# Mutations in a nanobody against Zymomonas mobilis gluconolactonase

Target gluconolactonase sequence: NGSTIGKITKFSPRLDAILDVSTPIEVIASDIQWSEGPVWVKNGNFLLFSDPPANIMRKWTPDAGVSIFLKPSGHAEPIPAGQFREPGSNGMKVGPDGKIWVADSGTRAIMKVDPVTRQRSVVVDNYKGKRFNSPNDLFFSKSGAVYFTDPPYGLTNLDESDIKEMNYNGVFRLSPDGRLDLIEAGLSRPNGLALSPDETKLYVSNSDRASPNIWVYSLDSNGLPTSRTLLRNFRKEYFDQGLAGLPDGMNIDKQGNLFASAPGGIYIFAPDGECLGLISGNPGQPLSNCCFGEKGQTLFISASHNVVRVRTKTFG

Starting nanobody binder, numbered sequentially: QVQLQESGGGLVQPGSSLRLSCAASGFTFSNYWMHWVRQAPGKGPEWVSVISYSGSNKNYATSVKGRFSISRDNPSKTLYLQMNSLRPEDSAVYYCARETGWDRYESGTYYFDYRGQGTQVTVSS

All structures, and every verdict on whether a mutation strengthened, weakened or maintained binding, were computed rather than measured.

## Trial 1: threonine in place of Ser54, tyrosine in place of Trp102

These binder mutations probably ranked worse than the starting design, which was retained. Thr54 still hydrogen-bonded to target Asp31 but lacked serine's backbone bond to it. Trp102 had rested against target Trp34, Pro53 and Glu86, whereas the smaller tyrosine kept Trp34, left Pro53 and hydrogen-bonded to Glu86. The effects of the two mutations could not be separated.

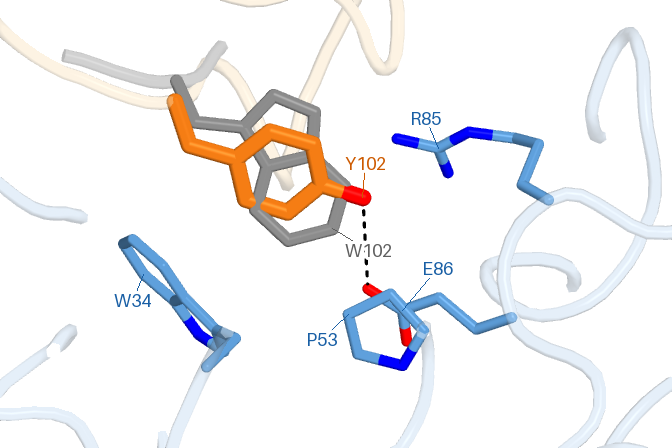
Tyrosine in place of Trp102 near target Trp34, Pro53, Arg85 and Glu86, with the old side chain gray, the new one orange and target residues blue. Each close-up shows one of several predicted models, with close polar atoms joined by dashes; the discussion ignores those that don't recur across predictions.

## Trial 2: arginine in place of Ser56, tryptophan in place of Asn57

The ranking hardly moved, and neither mutation was kept. Arg56 turned a hydrogen bond with target Asp31 into a salt bridge. Trp57 gave up hydrogen bonds to target Arg58 and the Asp31 backbone, instead covering target Asp31, Gln33, Ala54 and Ile56 and bonding to Gln33. Binder Tyr53 shifted from target Asp31 to Asn306. Gains and losses may have cancelled.

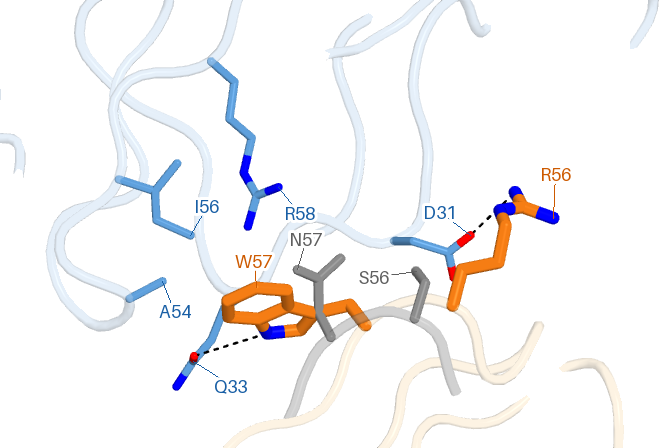
Arginine in place of Ser56 and tryptophan in place of Asn57, with target Asp31, Gln33, Ala54, Ile56 and Arg58.

## Trial 3: serine in place of Asn57

This variant ranked higher and became the best design so far. The shorter serine preserved the hydrogen bond to the backbone of target Asp31 and lost the one to target Arg58. These contacts did not explain the improvement.

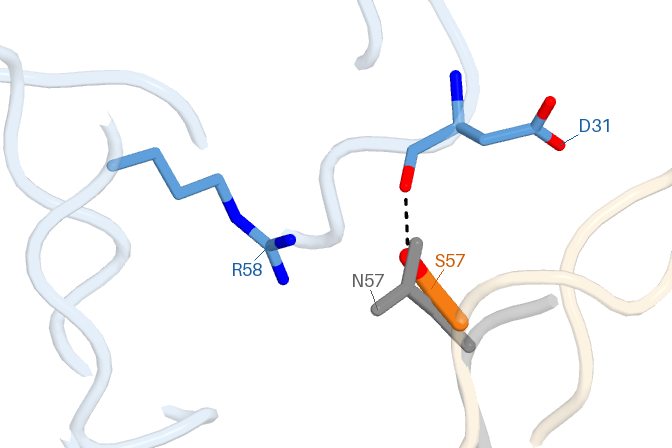
Serine in place of Asn57, with target Asp31 and Arg58.

## Trial 4: threonine in place of Val50, glutamate of Ser57, serine of Asn59, isoleucine of Arg104, glycine of Tyr105

The predicted effect was strongly negative, and the set was discarded. No reliable complex could be modelled, so only the old contacts offered clues. Binder Arg104 had formed salt bridges with target Glu36, Glu86 and Asp248. Binder Tyr105 had nestled among target Tyr153, Ser207, Gly245 and Leu246, hydrogen-bonding to Asp248. Removing that charge and ring was plausibly costly, although binder Ser57 and Asn59 had also supplied hydrogen bonds.

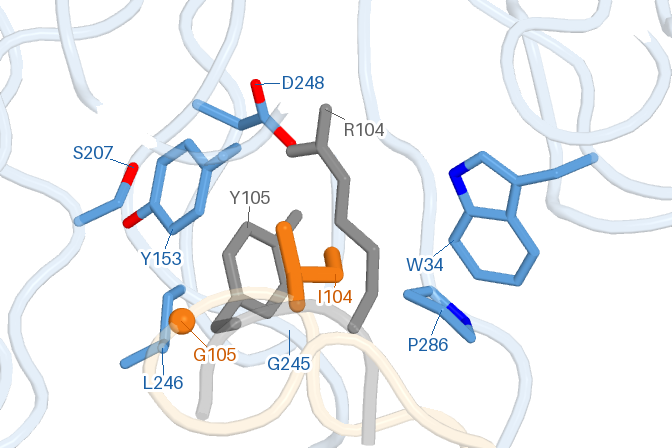
Isoleucine in place of Arg104 and glycine in place of Tyr105, with target residues including Trp34, Tyr153, Leu246 and Asp248.

## Trial 5: histidine in place of Val50, arginine of Ser52, lysine of Ser57, isoleucine of Tyr105

This combination ranked far lower than the best design so far and was dropped. Its position on the target was uncertain. Binder Ser52 and Ser57 had hydrogen-bonded to target Asp31, and Val50 had grazed target Gln33. Enlarging all three together may have crowded that loop, while isoleucine could not reproduce tyrosine's hydrogen bond to target Asp248.

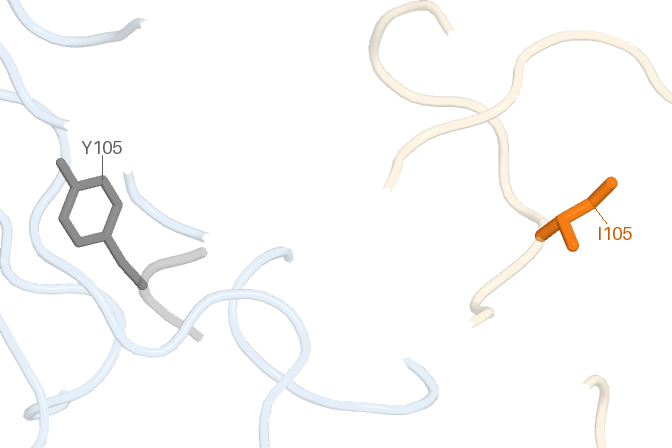
Isoleucine in place of Tyr105, with the old binder laid onto the new pose and no target residue near enough to draw.

## Trial 6: threonine in place of Lys58, serine of Thr100, tyrosine of Trp102, aspartate of Glu106, serine of Thr109

Together these ranked better, and all five were carried forward. Binder Glu106 had sat near the like charge of target Asp208. The shorter aspartate avoided it and formed a salt bridge with target Arg209, as did binder Asp103. Better charge pairing may have helped, although no mutation was isolated. Tyr102 retained only the packing against target Trp34, and binder positions 58, 100 and 109 made no consistent contact before or after.

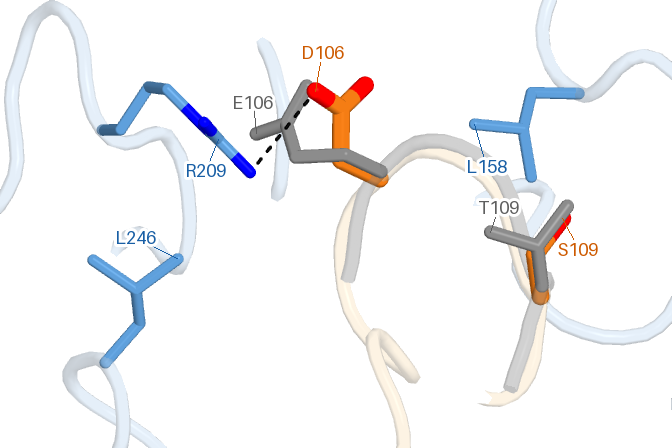
Aspartate in place of Glu106 and serine in place of Thr109, with target Leu158, Arg209 and Leu246.

## Trial 7: tyrosine in place of Thr62, glutamate in place of Asp106

The pair ranked about level with the best design so far and was not adopted. In the binder's framework, Tyr62 leaned against target Ile79, which threonine had only brushed. Glu106 kept the salt bridge to target Arg209 but approached target Asp208 again, and binder Asp103 lost its bridge. Extra packing may have offset poorer electrostatics.

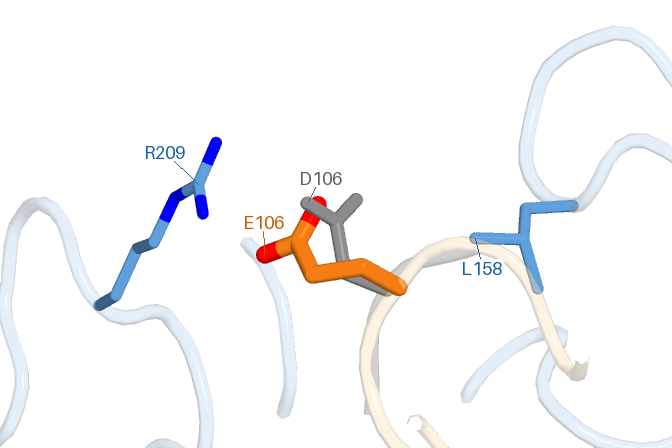
Glutamate in place of Asp106, with target Leu158 and Arg209.

## Trial 8: leucine in place of Trp33, glutamine of Asp103, asparagine of Arg104, glutamine of Tyr105

These mutations ranked far worse and were rejected. The prediction gave no trustworthy arrangement of the complex. Binder Trp33 had lain against target Asp31, Ile32, Gln33 and His305. Its ring disappeared along with that of binder Tyr105 and the salt-bridging charges of Asp103 and Arg104, so any of these losses could have contributed.

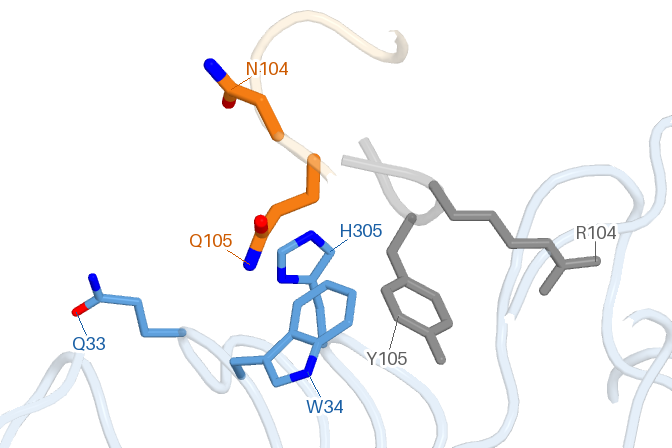
Asparagine in place of Arg104 and glutamine in place of Tyr105, with the old binder laid onto the new pose beside target Gln33, Trp34 and His305.

## Trial 9: serine in place of Asn31, isoleucine of Val50, isoleucine of Thr62, glutamate of Asp106, threonine of Tyr111

The predicted effect was positive, making this the best design so far. Ile50 settled against target Gln33, and Ile62 against target Ile79 and Ala81, where their predecessors had made only glancing contact. This packing may have outweighed the return of Glu106 beside target Asp208 and the lost salt bridges to target Arg209. Binder positions 31 and 111 had no stable contacts in either form.

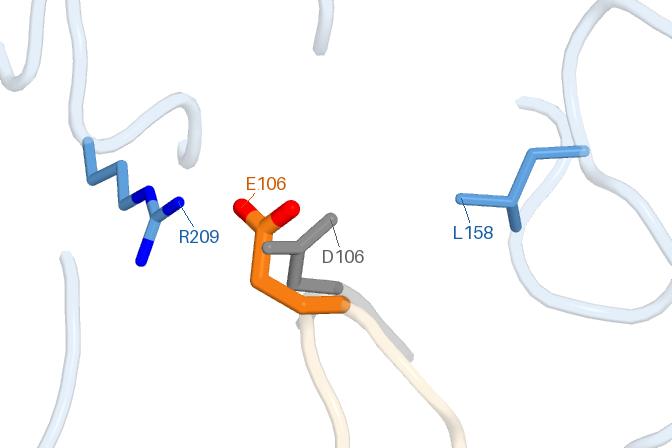
Glutamate in place of Asp106, shown with target Leu158 and Arg209.

## Trial 10: leucine in place of Arg104

Leucine ranked lower, so arginine stayed. The backbone hydrogen bond to target Arg85 survived, but the salt bridges to target Glu36, Glu86 and Asp248 vanished, as did packing against Trp34. This single mutation suggested that the acidic cluster favors a long, positively charged side chain over a hydrophobic one.

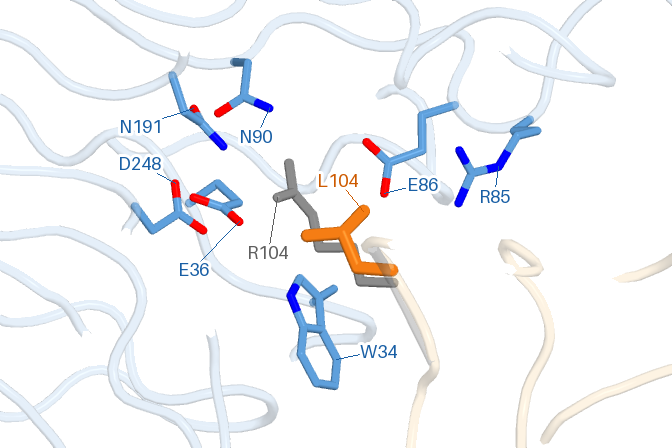
Leucine in place of Arg104, with target residues including Trp34, Glu36, Arg85, Glu86 and Asp248.

## Trial 11: threonine in place of Ile62, leucine in place of Glu106

The predicted effect was roughly neutral, and the best design so far stood. Leu106 maintained contact with target Arg209 without placing a negative charge near Asp208. Thr62 lost target Ile79 and scarcely reached Ala81. Relief of repulsion may have balanced the lost packing.

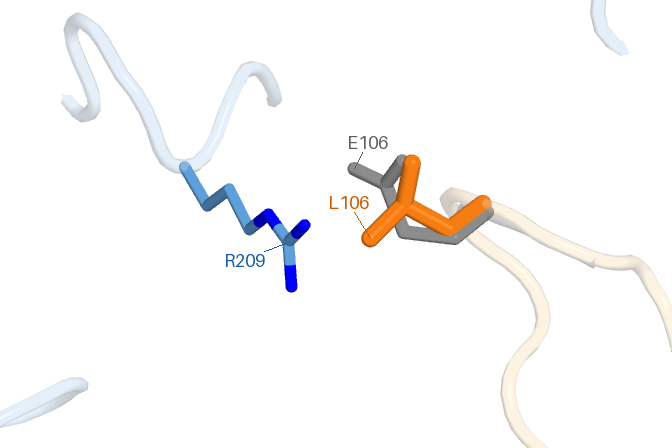
Leucine in place of Glu106, with target Arg209.

## Trial 12: asparagine in place of Ser31, threonine in place of Ser57

This variant ranked about the same and was set aside. Threonine, which shares serine's hydroxyl group, preserved the hydrogen bond to the backbone of target Asp31. Binder residue 31 still made no lasting contact, consistent with the unchanged ranking.

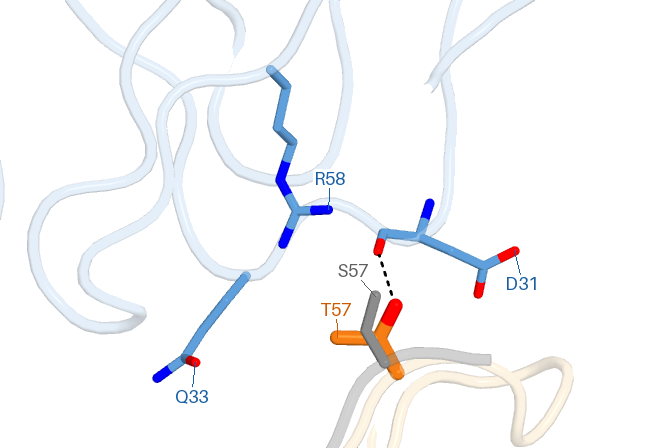
Threonine in place of Ser57, with target Asp31, Gln33 and Arg58.

## Trial 13: arginine in place of Tyr53, threonine of Ser54, tyrosine of Thr111

The three mutations ranked slightly higher and were kept. Tyr53 had contacted target Ser30 and made a backbone hydrogen bond to target Asp31, whereas Arg53 merely skimmed Asp31. Thr54 kept a hydrogen bond to that aspartate and traded its backbone bond for packing. Binder residue 111 remained without a regular partner. The contacts offered no clear reason for the small gain.

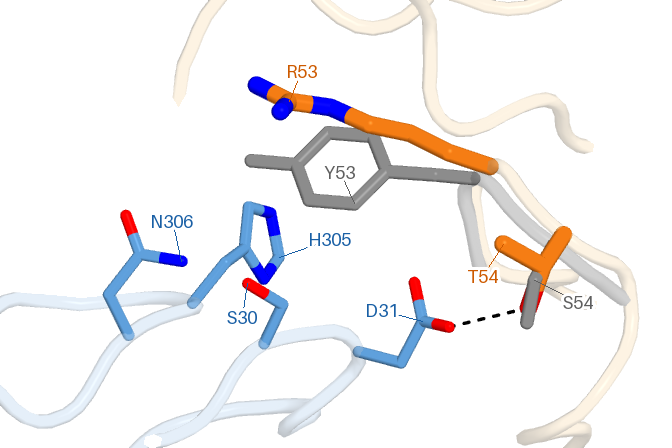
Arginine in place of Tyr53 and threonine in place of Ser54, with target Ser30, Asp31, His305 and Asn306.

## Trial 14: histidine in place of Trp33

Histidine ranked far worse, and tryptophan was retained. This mutation alone left the binder without a dependable placement. The smaller, more polar ring probably could not replace the broad indole surface spanning target Asp31, Ile32, Gln33 and His305.

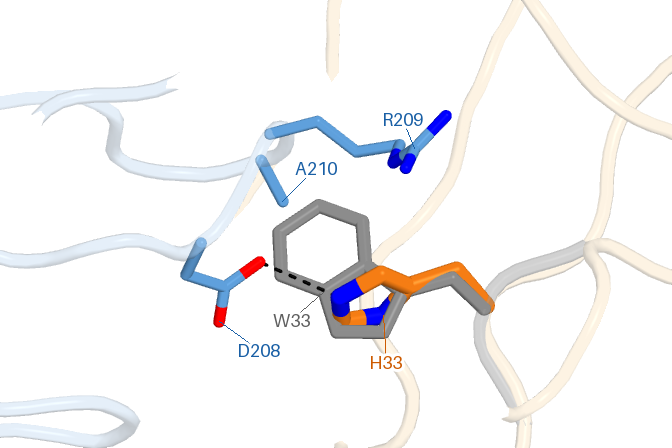
Histidine in place of Trp33, with the old binder laid onto the new pose beside target Asp208, Arg209 and Ala210.

## Final design

The best design overall came from trial 13: QVQLQESGGGLVQPGSSLRLSCAASGFTFSSYWMHWVRQAPGKGPEWVSIISRTGSSTNYAISVKGRFSISRDNPSKTLYLQMNSLRPEDSAVYYCARESGYDRYESGSYYFDYRGQGTQVTVSS

It ranked far better than the start and had a confidently predicted interface. Its new residues were Ser31, Ile50, Arg53, Thr54, Ser57, Thr58, Ile62, Ser100, Tyr102 and Ser109.

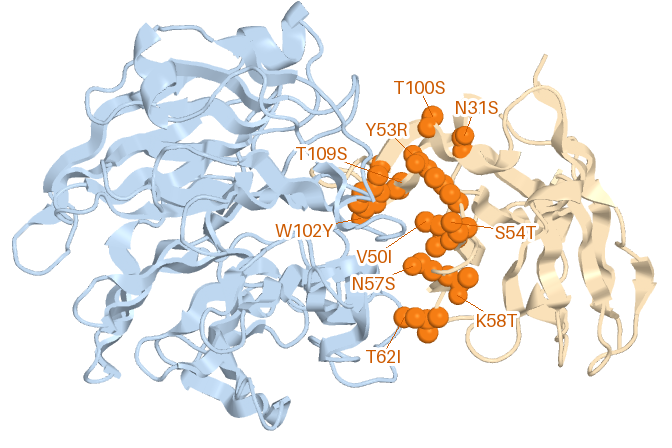
The final complex, with the target pale blue, the binder pale orange and side chains that differ from the start as orange spheres.

## What the predictions favored

Single mutations gave the clearest support to two binder residues: Trp33, a broad aromatic against the target's Asp31 loop and His305, and Arg104, a positive charge reaching target Glu36 and Glu86. Binder Tyr105, beside target Tyr153 and Asp248, also appeared important, although it was only replaced alongside other residues.

Around target Asp31, the favored design carried small hydroxyl side chains at binder positions 52, 54, 56 and 57, with serine outranking asparagine at 57. Isoleucine at binder positions 50 and 62 may have added useful packing, while position 106 accommodated aspartate, glutamate or leucine in the combinations tried.

The predictions argued against shrinking binder Trp33, removing the charge of Arg104, or replacing Tyr105 together with several other contact residues.